Target, an EVE domain-containing protein from Actinoplanes: MAHWLFQHNPARGHCGDGDWTIRRYRDRIAAGDEVALWHSGPAGGVVAMGAIVSDPHEIPGGTAVGLRFDRWHGISRAELRFDTRFRDALILRMPAGGNPFPLEPGHWRALAERL

Starting nanobody, numbered sequentially along its chain: QVQLVESGGGLVQAGGSLRLSCAASGRTSSVPLMGWFRQAQGKEREFVATITRAFGTTYYTNSVKGRFTISRDDATNTVYLQMNSLKPEDTAIYYCAATRRWPGPTEDKAEKYDYWGQGTQVTVSS

Predicted structure:
Amino acid sequence: MAHWLFQHNPARGHCGDGDWTIRRYRDRIAAGDEVALWHSGPAGGVVAMGAIVSDPHEIPGGTAVGLRFDRWHGISRAELRFDTRFRDALILRMPAGGNPFPLEPGHWRALAERL
Amino acid sequence: QVQLVESGGGLVQAGGSLRLSCAASGRTSSVPLMGWFRQAQGKEREFVATITRAFGTTYYTNSVKGRFTISRDDATNTVYLQMNSLKPEDTAIYYCAATRRWPGPTEDKAEKYDYWGQGTQVTVSS
């Protein structure tokens, strides 16, 4: 079971359950993996957690996986930047990357323990 | 399934204050956004305010900015609407609403909300 983070700019409209395009890691990401949702912008941070509910598949916008979020809970970027288990996560070091961002088990534990 | 129950309505003179409560139960962690709508006699239901679950970000319709404050207590799964400087035009049935989707940072359309309370009457006398 792998752990992933998807970034979204909440000012750009709807983002929730459903198909999300992926730009990389199509050979690794799979149904049953766990996912966190990251909002960019002034209210940045983790805003939800959930699961990947499909394997990679093609949609009109490219390769996608299905996501389902059922745990809406805020963990601020500012808080996570000071957590020694999370501060080296790619979303903090290289936020310009495309979705998805892999999370190491330690990154995921930092999020999950705050639920 | 989320259930919403409003309370705190009543009769108040213009210039007065009321605090509405919306107690949520069920799968409350699955809803990213809650808010208040109101419906005056003979009018369509209109947006009042929203608050996000993650960070408590708020948005208000223009006619209530500076007078109304929406807030949330996560421990009790309750959303509040503090209404100050009330005017007769604030008279309406006030409804709590919630959605399972993230429709955007400021969702002001009633059709996008999945769950509704029964409503609580607010009457502001002149």

The structures and binding outcomes described here are all computed, not measured.

## Trial 1

P32→Q in CDR1 and R53→N in CDR2 replace two binder residues that rest against target W72; R53 also hydrogen-bonds to its backbone. With this pair, predicted binding gets worse, and the starting design remains the baseline. The variant cannot be placed reliably. Two polar amides may cover the tryptophan's indole ring poorly.

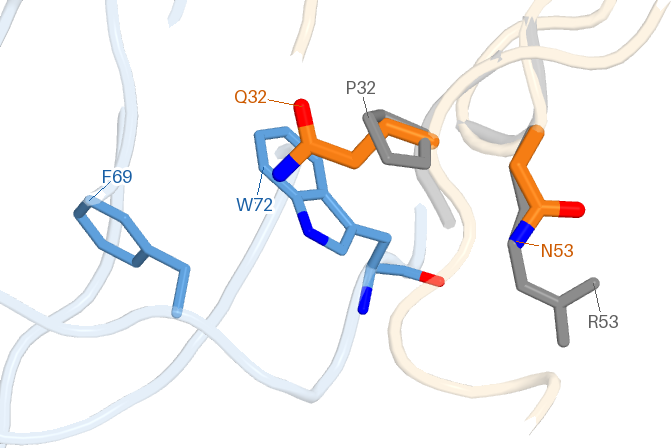
P32→Q and R53→N overlaid on the baseline pose near target W72, with old side chains gray, new ones orange and target residues blue. Dashes in these pictures mark polar contacts in a single prediction; the text counts only contacts that most of the models share.

## Trial 2

A54→R enlarges a CDR2 residue lying against target V47, and P103→R changes a CDR3 residue that grazes target G13 and H14. Following these substitutions, the modelled complex is less stable, with no dependable binding geometry. A long, charged arginine may fit badly beside valine, though either change could be responsible.

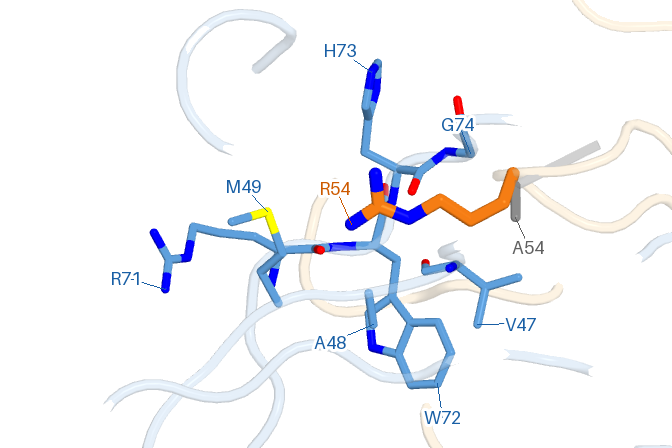
A54→R overlaid on the baseline pose near target V47, W72 and G74.

## Trial 3

S29→Y, P32→R and R53→L alter three contacts with target W72, which S29 meets through a backbone hydrogen bond. R100→Y replaces a CDR3 residue just reaching target D17. The predicted effect on binding is unfavorable. No clear pose emerges; bulkier CDR1 residues might crowd the target strand carrying W72.

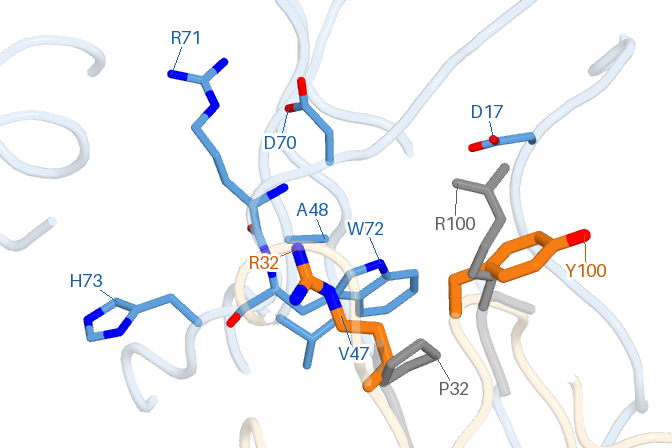
P32→R and R100→Y overlaid on the baseline pose near target D17 and W72.

## Trial 4

S29→F changes the backbone partner of target W72, and P105→F replaces a CDR3 proline resting on target P10. Relative to the baseline, the pair is expected to bind worse. The new contacts are uncertain, but one site or both may lack room for a phenyl ring.

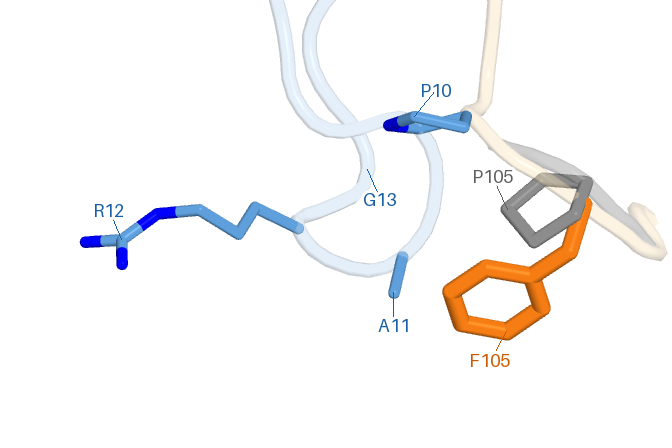
P105→F beside target P10 through G13.

## Trial 5

S29→T and R53→K change two hydrogen-bond partners of target W72. S30→L replaces a residue brushing target D70 and W72, and M34→I one with no lasting contact. This variant is predicted to bind more tightly and becomes the baseline.

T29 keeps the backbone bond and adds contact with target R71, while L30 lies against target D70. K53 still covers target W72 but loses its hydrogen bond. Extra CDR1 packing plausibly outweighs that loss, although no substitution is tested alone.

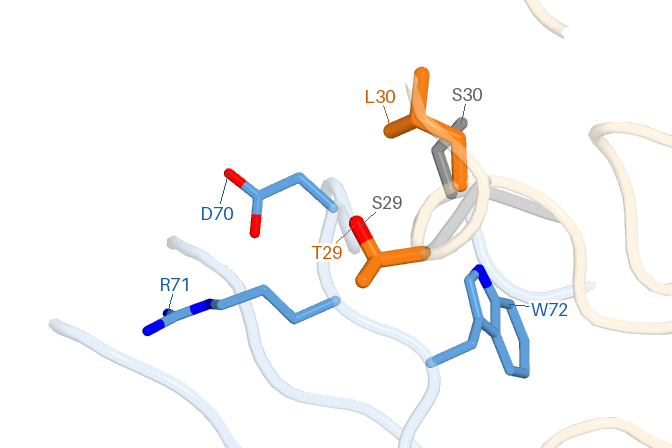
S29→T and S30→L beside target D70, R71 and W72.

## Trial 6

P32→V and P105→V replace the prolines on target W72 and on target P10 and A11, respectively. R100→T replaces an arginine that now forms a salt bridge with target D17. Predicted binding gets far worse, and the binder's placement is unresolved. Losing the charge pair and loosening two loops could both contribute.

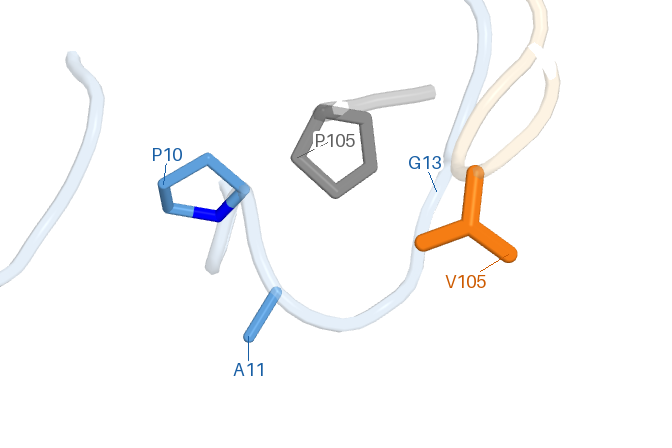
P105→V overlaid on the baseline pose near target P10, A11 and G13.

## Trial 7

P32→I and P105→Y put larger residues at the same proline contacts, on target W72 and on target P10 and A11. The resulting complex is computed to be far less stable, without a trustworthy pose. Since R100 is retained, at least one proline site appears sensitive in itself, perhaps to side-chain shape.

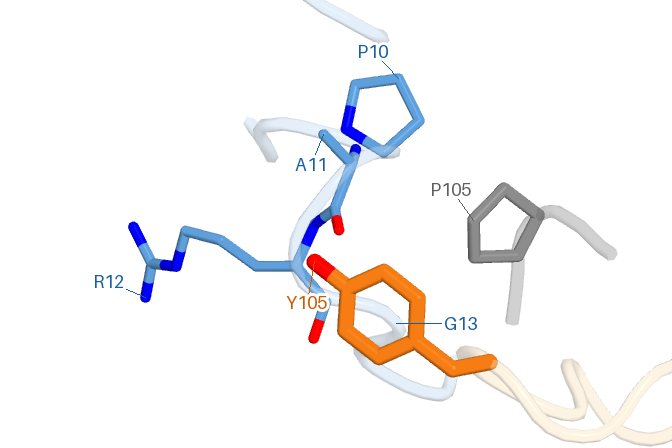
P105→Y overlaid on the baseline pose near target P10 through G13.

## Trial 8

F55→R replaces a CDR2 ring nestled among target G44, G45, V47, G74, I75 and S76. V31→L and P32→L change a light and a close contact with target W72, and G104→P a light one with target G13. The predicted effect is strongly unfavorable, and no contacts can be assigned confidently. Arginine probably suits the largely nonpolar F55 site poorly, but the other substitutions may also distort their loops.

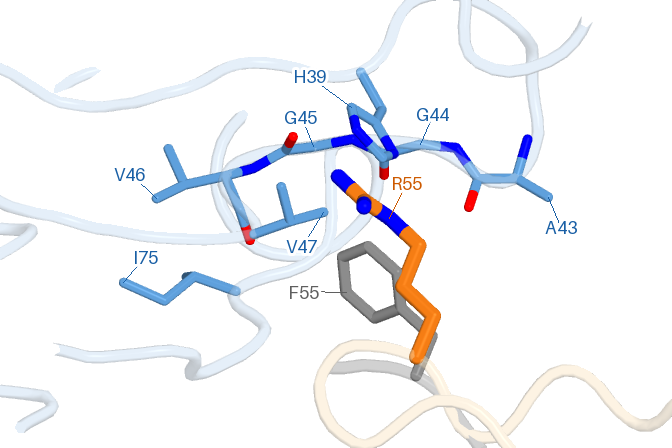
F55→R overlaid on the baseline pose near target G44, V47 and I75.

## Trial 9

F55→S shrinks the residue covering the patch around target V47 and I75, while V31→T and P32→T add hydroxyls beside target W72. Relative to the baseline, this variant is expected to bind far worse. Its pose is uncertain. Serine presumably leaves the patch uncovered, though the loss of P32 is again a competing explanation.

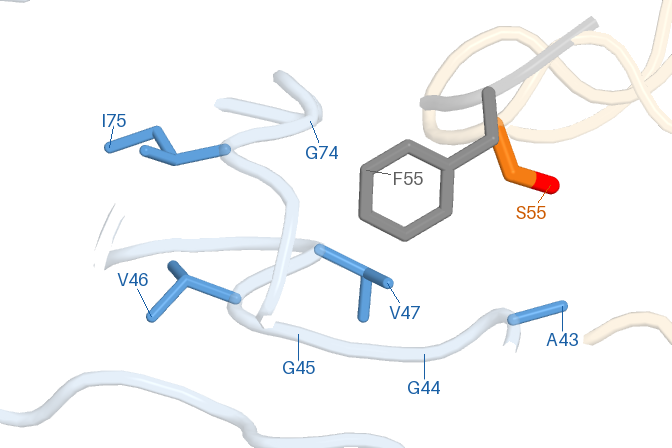
F55→S overlaid on the baseline pose near target V47, G74 and I75.

## Trial 10

In CDR3, P105→N replaces the proline against target P10 and A11, and K112→E reverses the charge of a residue with no persistent contact. This variant is predicted to bind far more tightly and becomes the baseline.

E112 lies against target H14 and hydrogen-bonds to it, while N105 only skims the proline's former partners. Binder W102 gains a hydrogen bond to the backbone of target P10, and F55 loses touch with target G45. A carboxylate is a natural partner for histidine, and asparagine may let the loop settle differently; their contributions cannot be separated.

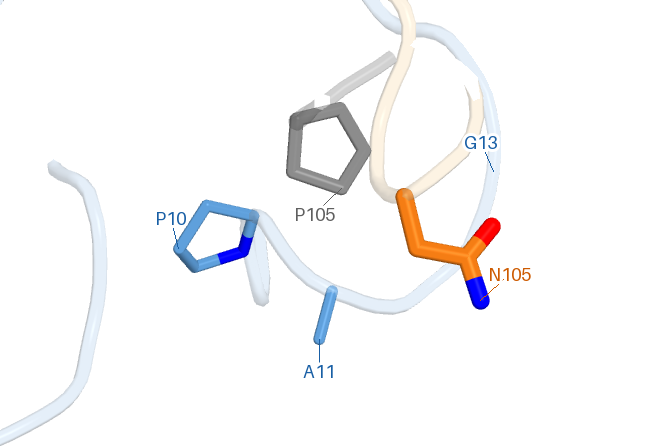
P105→N beside target P10, A11 and G13.

## Trial 11

T57→I changes a CDR2 residue without steady contact, and N105→I the residue skimming target P10 and A11. With these two isoleucines, predicted binding gets far worse. Neither position changes its contacts, and F55 even regains target G45, so contacts do not explain the drop. An effect on loop conformation is possible.

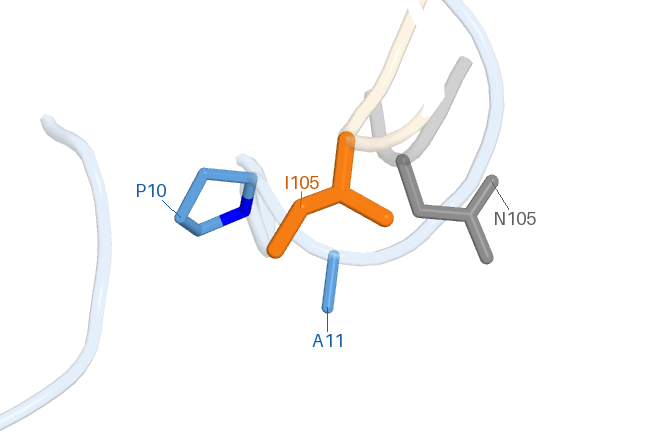
N105→I beside target P10 and A11.

## Trial 12

K53→R restores arginine against target W72, while L33→M and E107→Q alter residues with no regular target contact. Following these substitutions, the modelled complex is more stable, and all three enter the baseline. R53 rests on the tryptophan as lysine did, M33 and Q107 gain no partners, and F55 recovers target G45. These small differences leave the cause unclear.

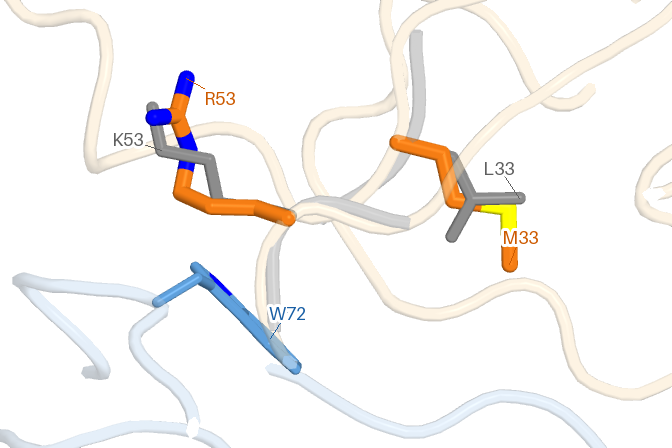
K53→R and L33→M, shown with target W72.

## Trial 13

L30→S shortens the residue on target D70, and R101→N replaces a CDR3 arginine that lies against target H14 and hydrogen-bonds to it. The predicted effect is roughly null, so the baseline stays. N101 instead meets target G16 and bonds to the backbone of target D17, S30 makes only glancing contacts, and F55 loses target G45. Gains and losses may cancel.

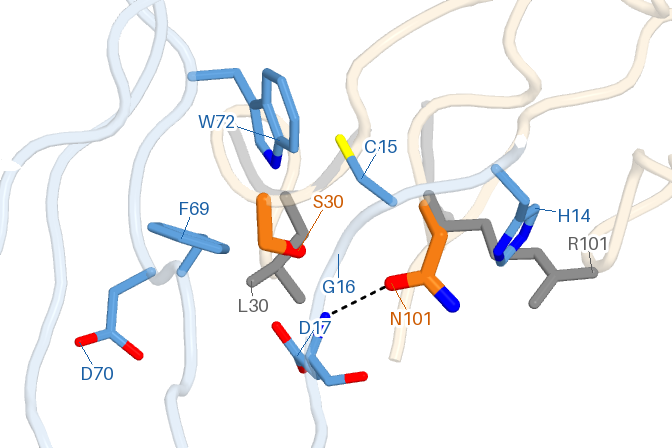
R101→N and L30→S near target H14, G16, D17 and D70.

## Trial 14

L30→I and R53→I change the residues resting on target D70 and W72, respectively. Relative to the baseline, the pair is expected to bind better, and both are carried forward. I30 trades its packing for a hydrogen bond from its backbone to target W72, while I53 keeps contact with that tryptophan. A compact hydrophobic side chain may suit the indole, and branching near the backbone at position 30 may help align CDR1.

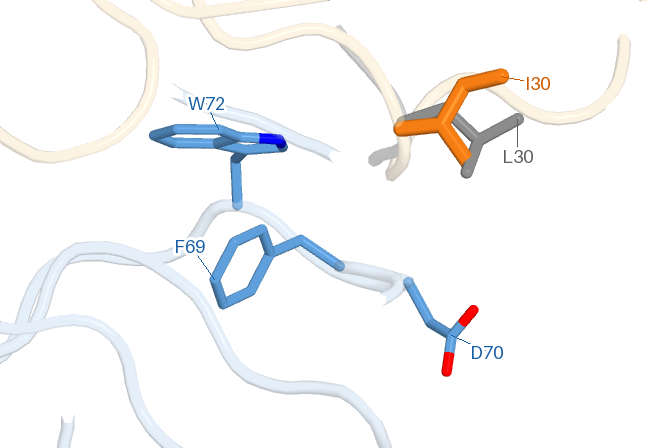
L30→I beside target F69, D70 and W72.

## Trial 15

A54→T enlarges a residue that touches target V47 and now shares a backbone hydrogen bond with target G74. R100→K shortens the salt-bridge partner of target D17. This variant is predicted to bind about as tightly as the baseline and is not adopted.

T54 adds contact with target W72 and H73 but loses the backbone bond, and K100 forms no salt bridge. I53 leaves target W72, F55 leaves target G45, and W102 loses its bond to target P10. Threonine's broader packing may offset these losses.

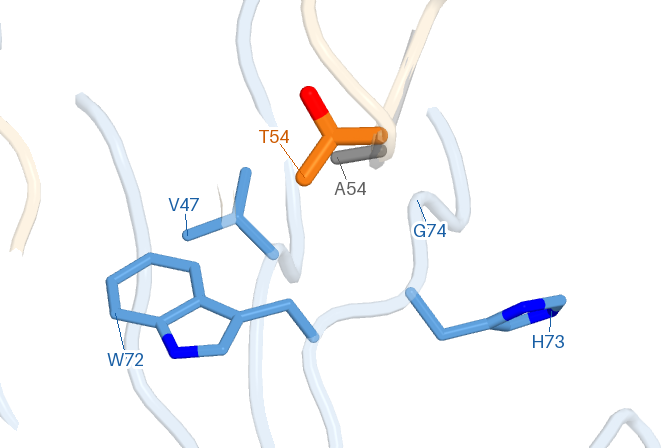
A54→T beside target V47, W72, H73 and G74.

## Trial 16

T29→E replaces a residue that lies on target R71 and hydrogen-bonds to the backbones of target D70 and W72. A54→R changes the partner of target V47 and G74, R100→M that of target D17, and G104→Q a glycine grazing target P10 and G13. Predicted binding gets far worse, with no reliable pose. Crowding at position 54, repulsion between E29 and target D70, and the missing charge at position 100 are all candidates.

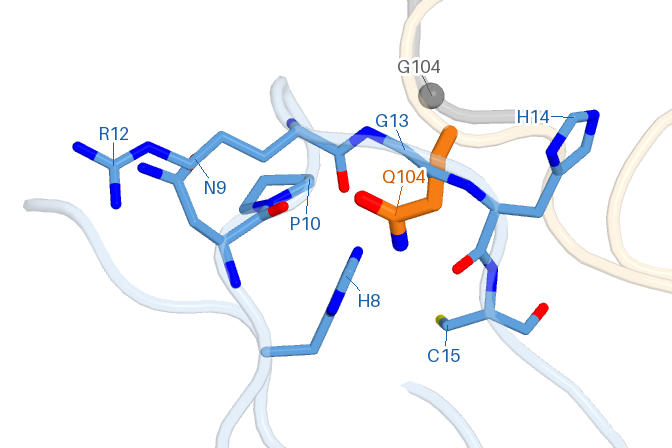
G104→Q overlaid on the baseline pose near target P10, G13 and H14.

## Trial 17

T29→P changes the residue bonded to target D70 and W72, and R101→S the one bonded to target H14. Following these substitutions, the computed complex is far less stable. P29 only brushes target D70 through W72, and S101 scarcely reaches target C15 and G16. Proline lacks both a backbone NH and a hydroxyl, which likely undoes the strand pairing, while serine seems too short to replace arginine's contacts.

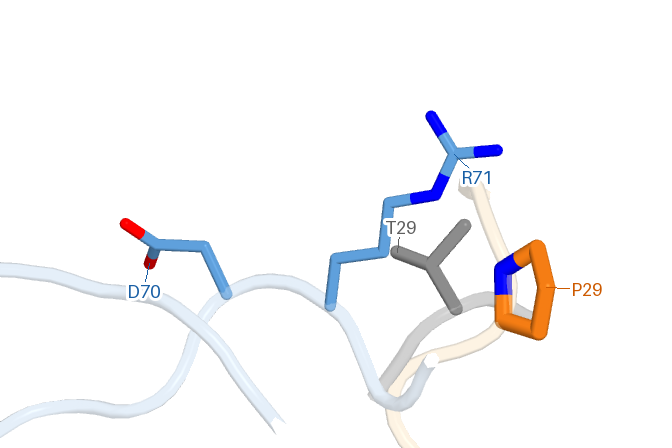
T29→P beside target D70 and R71.

## Trial 18

T29→N alters the contact with target D70 through W72. V31→F enlarges a residue grazing target W72, while P103→Y and G104→Q enlarge two at the edge of the target loop spanning P10 to H14. The predicted effect is strongly unfavorable.

Y103 lies on target G13 and H14, Q104 meets target P10 and bonds to the backbone of target A11, and binder R27, A54 and R100 gain contacts. However, N29 keeps only its backbone bond, F31 remains peripheral, F55 loses target G45, and I30 and W102 each lose a hydrogen bond. The added bulk may shift the loops away from more valuable interactions.

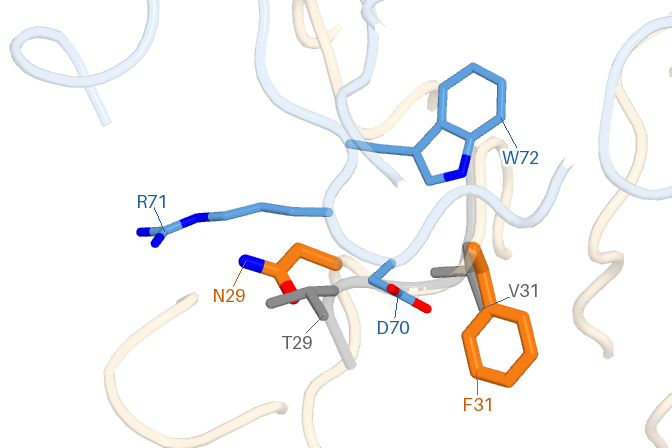
T29→N and V31→F beside target D70, R71 and W72.

## Final design

The best design comes from trial 14 and is predicted to bind far better than the start, with a confidently modelled interface. Its net substitutions are S29→T, S30→I, L33→M, M34→I, R53→I, P105→N, E107→Q and K112→E.

Final sequence: QVQLVESGGGLVQAGGSLRLSCAASGRTTIVPMIGWFRQAQGKEREFVATITIAFGTTYYTNSVKGRFTISRDDATNTVYLQMNSLKPEDTAIYYCAATRRWPGNTQDKAEEYDYWGQGTQVTVSS

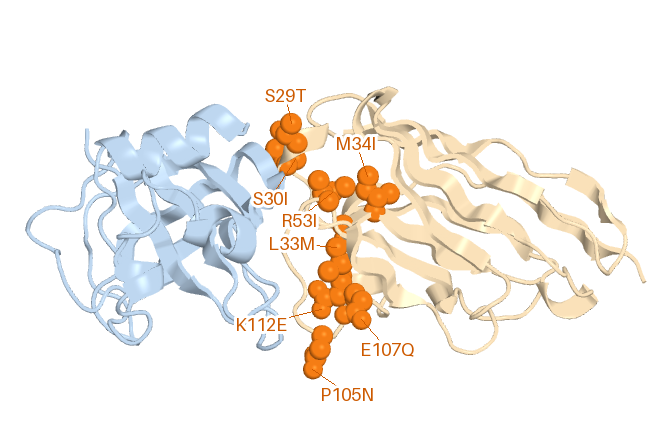
The final complex, with the target pale blue, the binder pale orange and side chains that differ from the start as orange spheres.

Along the target strand from D70 to S76, the predictions favor backbone hydrogen bonds from compact residues: T29, I30 and A54. They favor nonpolar P32 and I53 against target W72, and aromatic F55 over the patch around target V47 and I75.

At the target loop from P10 to D17, they favor aromatic W102, which bridges target P10, C15, H39 and W72, supported by polar residues. R101 and E112 hydrogen-bond to target H14, N105 sits at the edge, and R100 pairs with target D17, although the contacts of either arginine appear exchangeable for others.

The predictions argue against replacing P32 or F55, proline at 29, arginine at 54, and branched or aromatic hydrophobic residues at 105, with the caveat that each is tested only alongside other substitutions.